A nanobody against the ribonuclease VapC, mutation by mutation

The target was a VapC ribonuclease from Burkholderiales, a member of a family best known as the toxins of bacterial toxin-antitoxin systems. The sequence used may represent just one domain of the protein.

Target sequence: MSLVHIDTSVLAKRYLHEPGSGEVDAMLAREDLRFGISDLVLVEMESIVARRRREPGGSAIDAAAIRLRLDGDLRTGFFHIVTLNASVLAEAQRLIAEASGGLSTLDSLHLASACTSGANILATDDRQLGRAARAVGLDVISFI

The binder was a nanobody, a single antibody domain of 112 residues with three binding loops, CDR1 to CDR3.

Starting sequence: EVQLVESGGGLVQAGGSLRLSCVASGITLDGRFLAWYRQPPGNERDWVATILGSFRSYADSVKGRFTVSRDNAKNTLYLQMNSLEPEDTATYYCWDLKSNIWGQGTLVTVSS

Co-folded model of the target and the binder:
């Protein structure tokens, strides 16, 4: 049974209705996969929701409902949570140092979390992160 | 339009082998998350096998007997089924995650 690490770009599709959400739901319903996230997701999801609420039409987004749904998934153990510990930070530093095309701090933490947790697959819609993941031997799922 | 078409089903004796094919049009299968499912008569659809890049996984009931593979030049997904048992009797479907499209299925009947 393989572990899929999910970054925030894909995870957002579970909680915000947008193109690709149906396909993300189909992935999350699979019984042959387990799903991991970084605990960084708590901050990143808050940031995404706050940004979208500042955009035209964004006042309709119910941030409290999104927090409640995410908290529910965390409480029930739906996701394997990777803690940002010294091992993850060291791996992220190494990944940034070796990335030929540039790798942001946040992307390096997701990739490091995937690597240190033993994930086989990274689910991301970020092209730079996807390329970095393939360079270190992970398969990539994208919904764009 | 994305379309998946399965073939290669039929009647086979227990212990025999079959290879199913799933030909894709409207998409390129290379790099895609693809799966085989089966629906035994009167039962729900069950997962059989998954392929993504070098990653392969199998349901416990078929592990060691079934092999999933892909031929990118033919844009075709395969399921090699060996040591078939009557319990493998089902309609077999291929599925593409990114499009969330199913094929129409191919019937496999394994006689005792």
């Amino acid at each position: 049974m393989s572990l899929v690490h999910i970054d925030t770009s894909v995870l957002a599709k579970r909680y915000l209705h947008e193109p690709g959400s149906g396909e993300v739901d189909a992935m999350l319903a699979r019984e042959d996969l387990r799903f991991g996230i970084s605990d960084l997701v708590l901050v990143e999801m808050e940031s995404i929701v706050a940004r979208r609420r500042r955009e035209p039409g964004g006042s309709a987004i119910d941030a409290a409902a999104i927090r409640l749904r995410l908290d529910g998934d965390l409480r029930t153990g739906f996701f394997h949570i990777v803690t940002l510990n010294a091992s993850v930070l060291a791996e992220a530093q190494r990944l940034i140092a070796e990335a030929s095309g540039g790798l942001s701090t946040l992307d390096s933490l997701h990739l490091a979390s995937a690597c240190t947790s033993g994930a086989n697959i990274l689910a991301t819609d970020d092209r730079q992160l996807g390329r970095a993941a393939r360079a270190v031997g992970l398969d990539v799922i994208s919904f764009i | 339009e994305v379309q998946l078409v399965e073939s290669g089903g039929g009647l086979v004796q227990a212990g025999g082998s079959l290879r199913l094919s799933c030909v894709a049009s409207g998409i390129t299968l290379d790099g895609r998350f693809l799966a085989w499912y089966r629906q035994p008569p009167g039962n729900e659809r069950d997962w059989v096998a998954t392929i993504l890049g070098s990653f392969r996984s199998y349901a416990d009931s078929v592990k060691g007997r079934f092999t999933v593979s892909r031929d990118n030049a033919k844009n075709t997904l395969y399921l090699q089924m060996n040591s078939l048992e009557p319990e493998d009797t089902a309609t077999y479907y291929c599925w593409d995650l990114k499009s969330n499209i199913w094929g129409q299925g191919t019937l496999v009947t394994v006689s005792s």

Numbering runs sequentially along each chain, not by an antibody scheme. The site on the target combined hydrophobic residues from a helix (A26, M27), from strands (L33, I121, I141) and from the chain's end (F143), alongside the charged R30, D32 and D139. The nanobody met it with all three loops and with framework residues Y37 and W47.

Every structure and every effect on binding described here came from a prediction model, so each is a plausible estimate and none was measured. Each variant was made from the best design so far, called the reference, and judged against it.

The first variant carried F33V in CDR1, where the binder's phenylalanine lay against target R30, L33 and I141. The modelled interface deteriorated sharply, and the variant could not be placed on the target with confidence. Valine is also hydrophobic, but probably too short to span the surface the ring had covered.

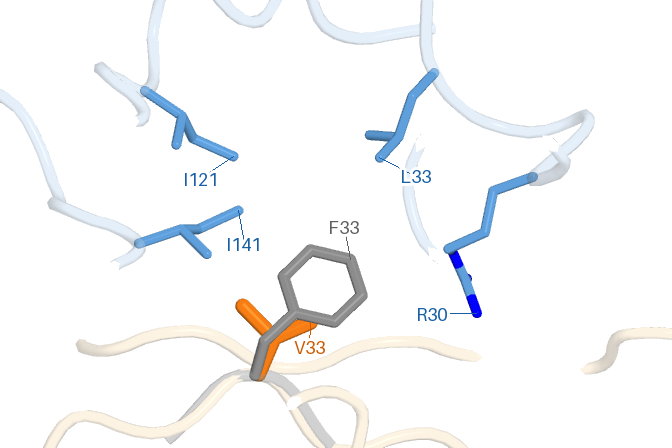
F33V overlaid on the reference pose, with the old side chain in gray, the new one in orange and target R30, L33, I121 and I141 in blue. These views use one predicted model apiece and draw its polar contacts as dashes; the description keeps to bonds found in a majority of the models.

T50S and G53L came together in CDR2. T50 had hydrogen-bonded to target R30 and D32, while G53 only grazed target D139. The modelled interface deteriorated greatly, leaving no reliable pose. Losing threonine's methyl group or crowding in a leucine could have been responsible; the pair could not be separated.

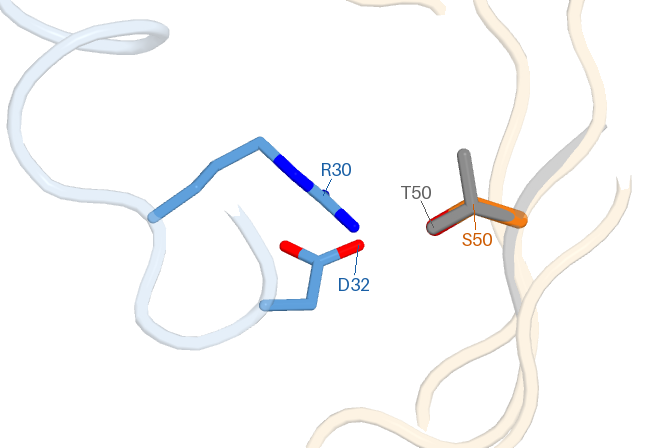
T50S overlaid on the reference pose, near target R30 and D32.

The next variant combined G53Q with S99T in CDR3. The glycine had brushed target D139, and the serine target E23. The modelled interface improved, and this became the reference. Q53 rested against D139, hydrogen-bonded to it through the backbone, and also bonded to the backbone of target V140. The binder's S54 gained hydrogen bonds to D139, and its F55 reached target N120. T99 still hardly met E23, so the contacts suggest that glutamine helped fasten CDR2 to the target strand, although neither mutation was tested alone.

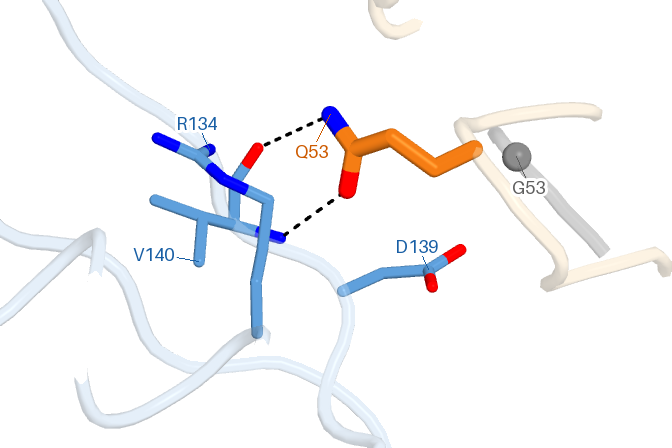
G53Q with target R134, D139 and V140.

L97G removed the CDR3 side chain that sat among target A26, M27, I141 and F143. A large deterioration of the modelled interface followed, with no dependable pose. Glycine presumably left this hydrophobic patch uncovered and made the loop more flexible.

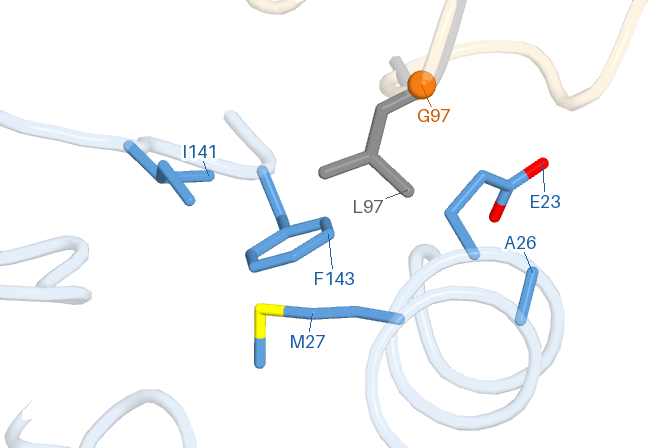
L97G overlaid on the reference pose, near target A26, M27, I141 and F143.

T50W replaced a threonine that, in this reference, hydrogen-bonded to target R30. The modelled interface deteriorated severely, and the placement became uncertain. The large indole ring probably had no room so close to R30.

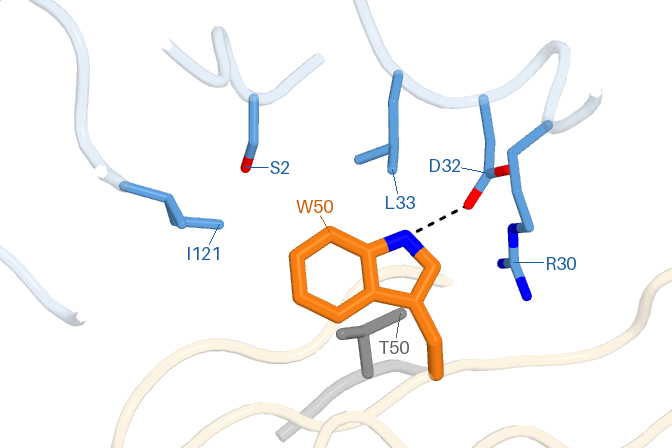
T50W with target R30, D32, L33 and I121.

L97F put an aromatic ring in place of the leucine contacting target A26, M27, I141 and F143. The modelled interface deteriorated steeply, without a trustworthy pose. Hydrophobicity alone was evidently insufficient, and a larger, flat side chain may have fitted the patch poorly.

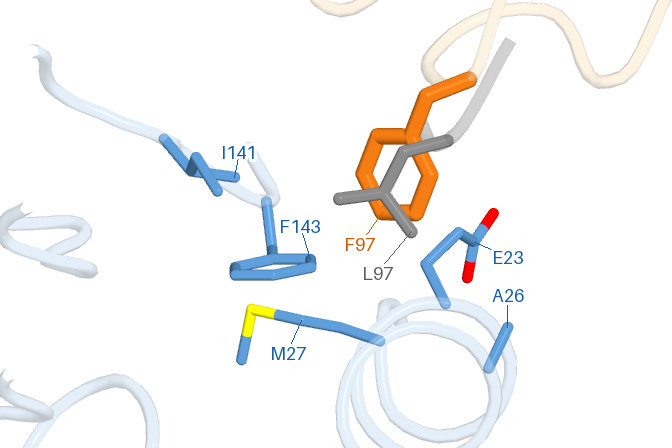
L97F with target A26, M27, I141 and F143.

L52Q in CDR2 was paired with N100W in CDR3. L52 had packed against target I121, D139 and I141, whereas N100 only skimmed target E23 and A26. The modelled interface deteriorated greatly, and no clear pose emerged. A polar amide beside the isoleucines could be costly to bury, but the tryptophan's bulk was another possible cause.

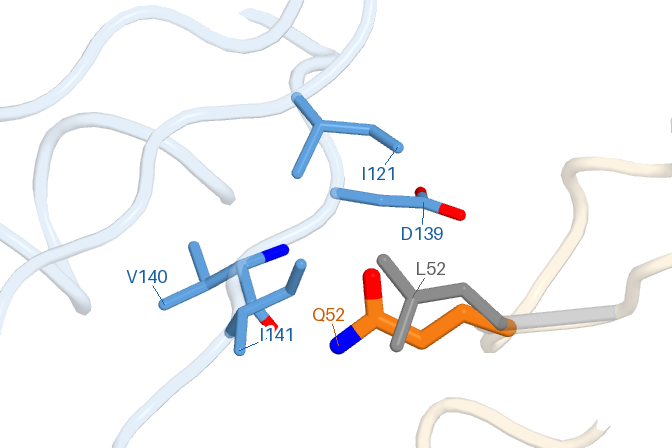
L52Q overlaid on the reference pose, near target I121, D139, V140 and I141.

L52I exchanged that leucine, still against target I121, D139 and I141, for its isomer. The modelled interface deteriorated markedly. Isoleucine touched the same residues, so the contacts did not explain the result. Its branch lies closer to the backbone, which may have disturbed the local fit.

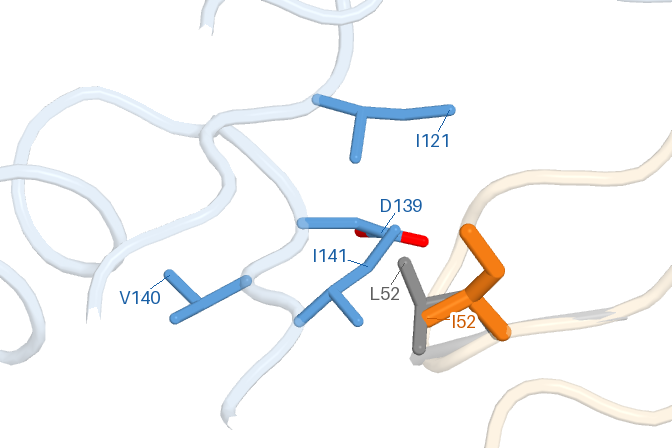
L52I with target I121, D139, V140 and I141.

F33W and A35K both altered CDR1, where F33 covered target R30, L33 and I141 and A35 just reached R30. For this pair the modelled interface deteriorated badly, and the nanobody had no convincing placement. Tryptophan may have overfilled the space, or lysine may have brought a repelling positive charge near R30.

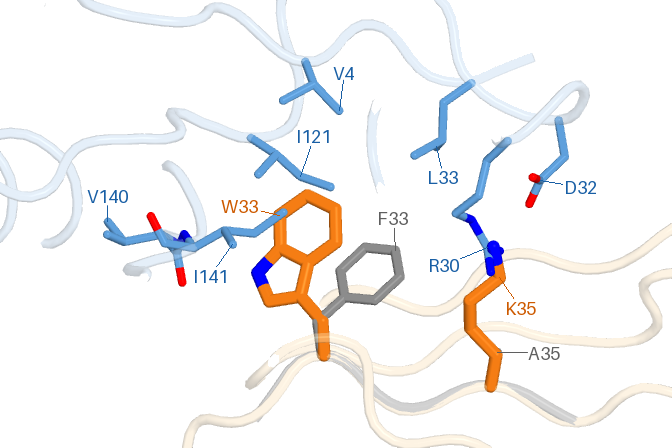
F33W and A35K overlaid on the reference pose, near target R30, D32, L33, I121 and I141.

F55N changed a CDR2 residue that lay against target S2, N120, I121 and D139 and made a backbone hydrogen bond to D139. The modelled interface was essentially unchanged, and the reference was kept. Asparagine retained the backbone bond and added another to D139, while the ring's packing and the binder Q53's backbone bond to D139 disappeared. The new polar contact may have roughly offset those losses.

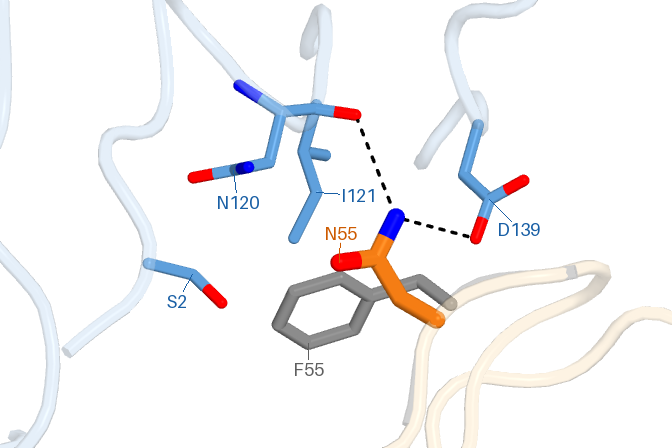
F55N with target S2, N120, I121 and D139.

S54Y replaced a serine that hydrogen-bonded to target D139 through both backbone and side chain. The modelled interface deteriorated substantially. Tyrosine kept the backbone bond but otherwise only leaned on D139, and the neighbouring Q53 lost its packing there and its bond to target V140. A small hydroxyl seems to have suited the aspartate while leaving room for the rest of the loop.

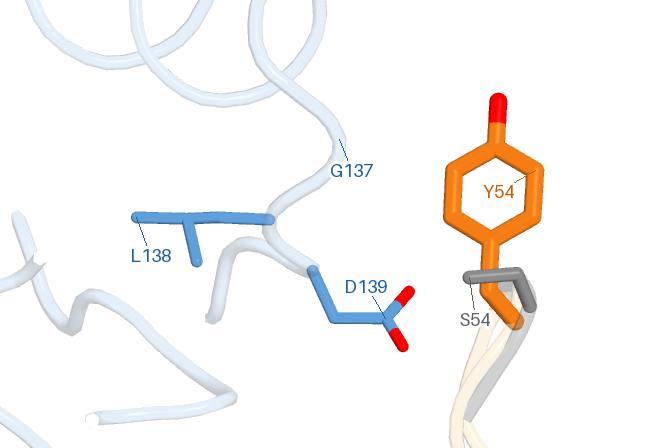
S54Y with target G137, L138 and D139.

F55Y added a hydroxyl to the ring that contacted target S2, N120, I121 and D139. The modelled interface improved, and the variant took over as the reference. Y55 hydrogen-bonded to S2 and kept its packing on S2, I121 and D139 and its backbone bond to D139, though it no longer packed against N120. The binder's Q53 also reached target R134. Unlike asparagine, tyrosine added a polar contact while keeping the ring, which probably explains the gain.

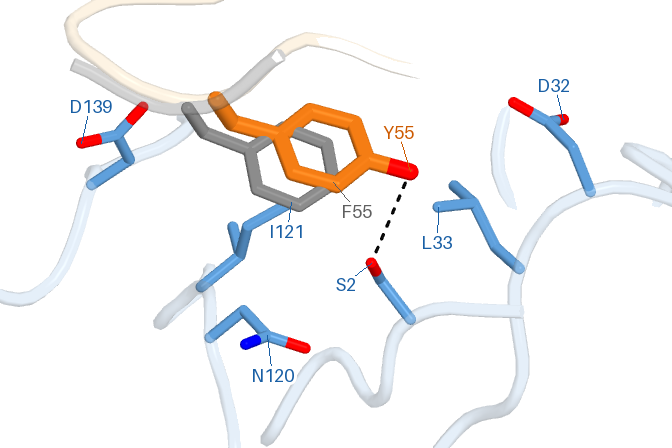
F55Y with target S2, N120, I121 and D139.

L97G was then tried on this new reference, where the leucine still met target A26, M27, I141 and F143. Again the modelled interface deteriorated sharply, with no credible pose. The added tyrosine in CDR2 apparently could not compensate for an emptied CDR3 contact.

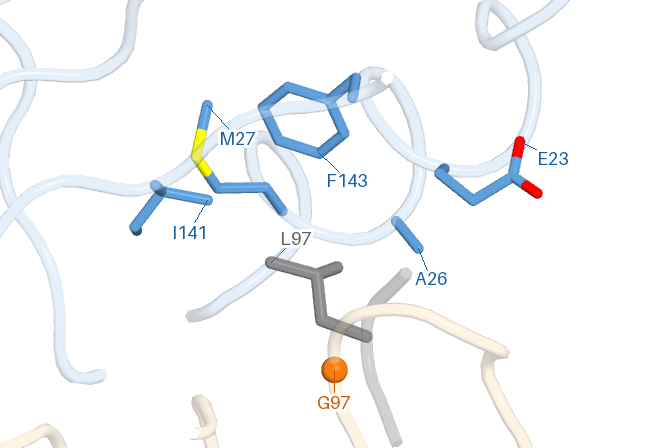
L97G with target E23, A26, M27, I141 and F143.

Q53W replaced the glutamine that lay against target R134 and D139 and hydrogen-bonded to D139 and the V140 backbone. The modelled interface deteriorated heavily, and the pose was no longer well defined. A rigid indole probably could not reproduce the bonding of a slender, flexible amide.

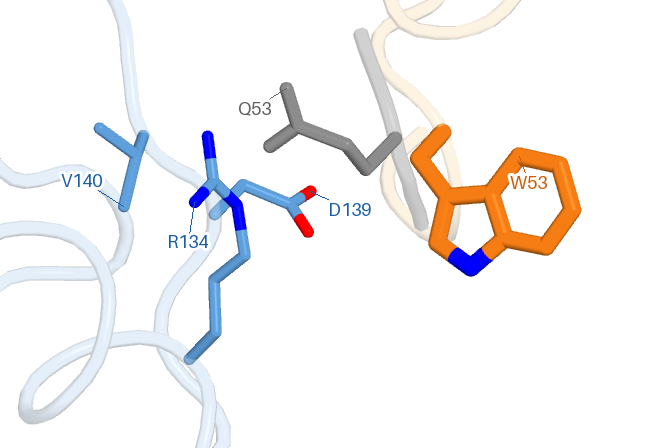
Q53W with target R134, D139 and V140.

L52W and Y55G were made together. L52 now touched target I121, D139, V140 and I141, and Y55 engaged target S2, I121 and D139. The result was a severe deterioration of the modelled interface and an unreliable placement. Crowding at position 52, the missing ring at 55, or both could account for it.

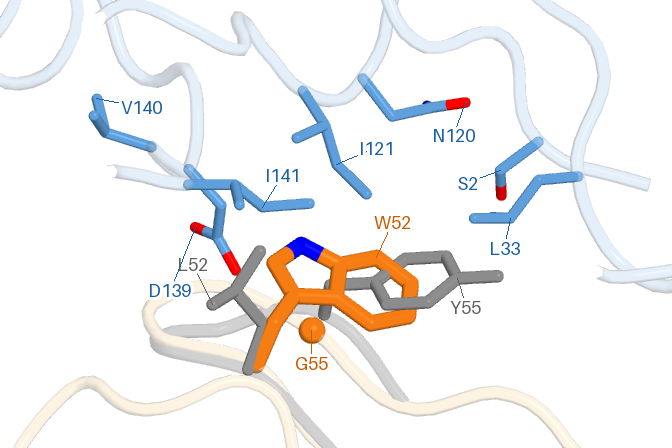
L52W and Y55G overlaid on the reference pose, near target S2, I121, D139, V140 and I141.

L97V shortened the side chain lying on target A26, M27, I141 and F143 by one carbon. The modelled interface deteriorated greatly, and no pose could be trusted. Valine probably fell short of the patch. With glycine and phenylalanine also faring poorly, the position appeared to need leucine's particular reach and shape.

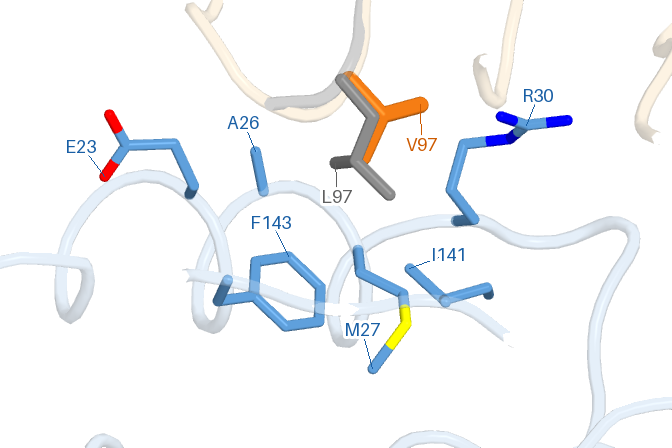
L97V with target A26, M27, R30, I141 and F143.

T50V swapped a hydroxyl for a methyl group, on a threonine that in this reference hydrogen-bonded to target R30 and D32. The modelled interface improved greatly, making this the new reference. Valine only lightly touched those residues, so no new contact explained the gain. It may have kept threonine's compact, branched shape, which serine and tryptophan lack, while avoiding the cost of burying a hydroxyl. A hydrogen bond helps only if it repays the bonds to water given up in forming it.

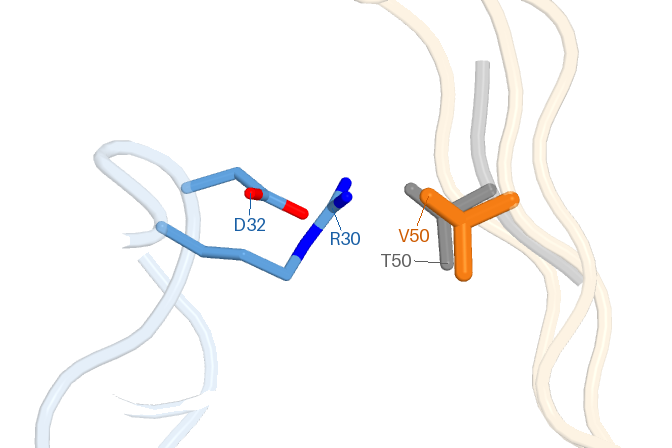
T50V with target R30 and D32.

L52P and S54I changed the leucine resting on target I121, D139, V140 and I141 and the serine bonded to D139. The modelled interface deteriorated drastically, with no secure placement. Proline may have distorted CDR2, and isoleucine has no hydroxyl to offer the aspartate, but their effects could not be told apart.

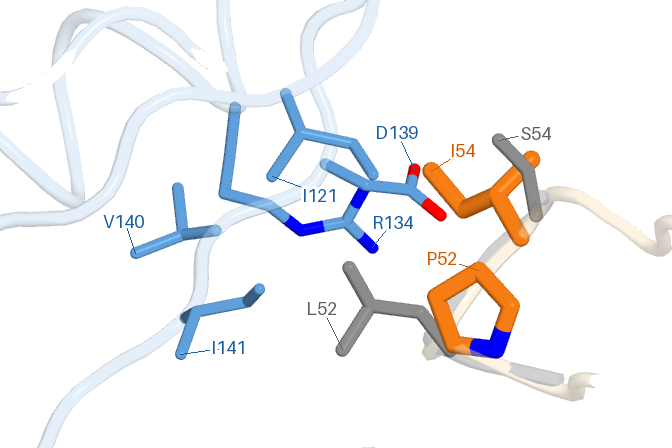
L52P and S54I overlaid on the reference pose, near target I121, D139, V140 and I141.

The best design overall was the T50V variant, which also carried G53Q, F55Y and S99T. Its modelled interface was confidently placed and greatly improved over the start.

Final sequence: EVQLVESGGGLVQAGGSLRLSCVASGITLDGRFLAWYRQPPGNERDWVAVILQSYRSYADSVKGRFTVSRDNAKNTLYLQMNSLEPEDTATYYCWDLKTNIWGQGTLVTVSS

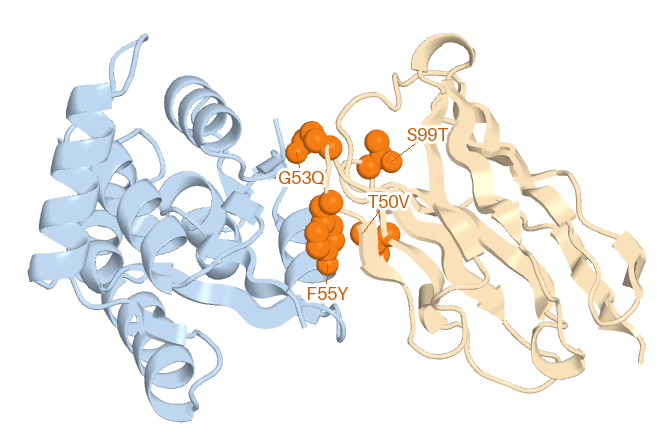
The final complex, with the target in pale blue, the binder in pale orange and the side chains that differ from the start as orange spheres.

For this target, the predictions favored closely fitted hydrophobic side chains: binder F33 against target R30, L33 and I141, binder L52 against target I121 and I141, and binder L97 on the patch formed by target A26, M27, I141 and F143. Beside them, they favored a polar CDR2 edge around target D139, with a flexible amide at 53, a small hydroxyl at 54 and a tyrosine at 55 reaching target S2, where asparagine merely matched phenylalanine. At binder position 50 they preferred a compact, nonpolar valine, despite the charged residues nearby.

The binder's Y37 and W95 on target R30, W47 on target D32 and K98 on target I144 also contributed contacts, but were never varied. The changes to avoid, according to the predictions, were shrinking F33, reshaping L52 or L97 even conservatively, and putting bulky aromatic rings at positions 50, 53 or 54.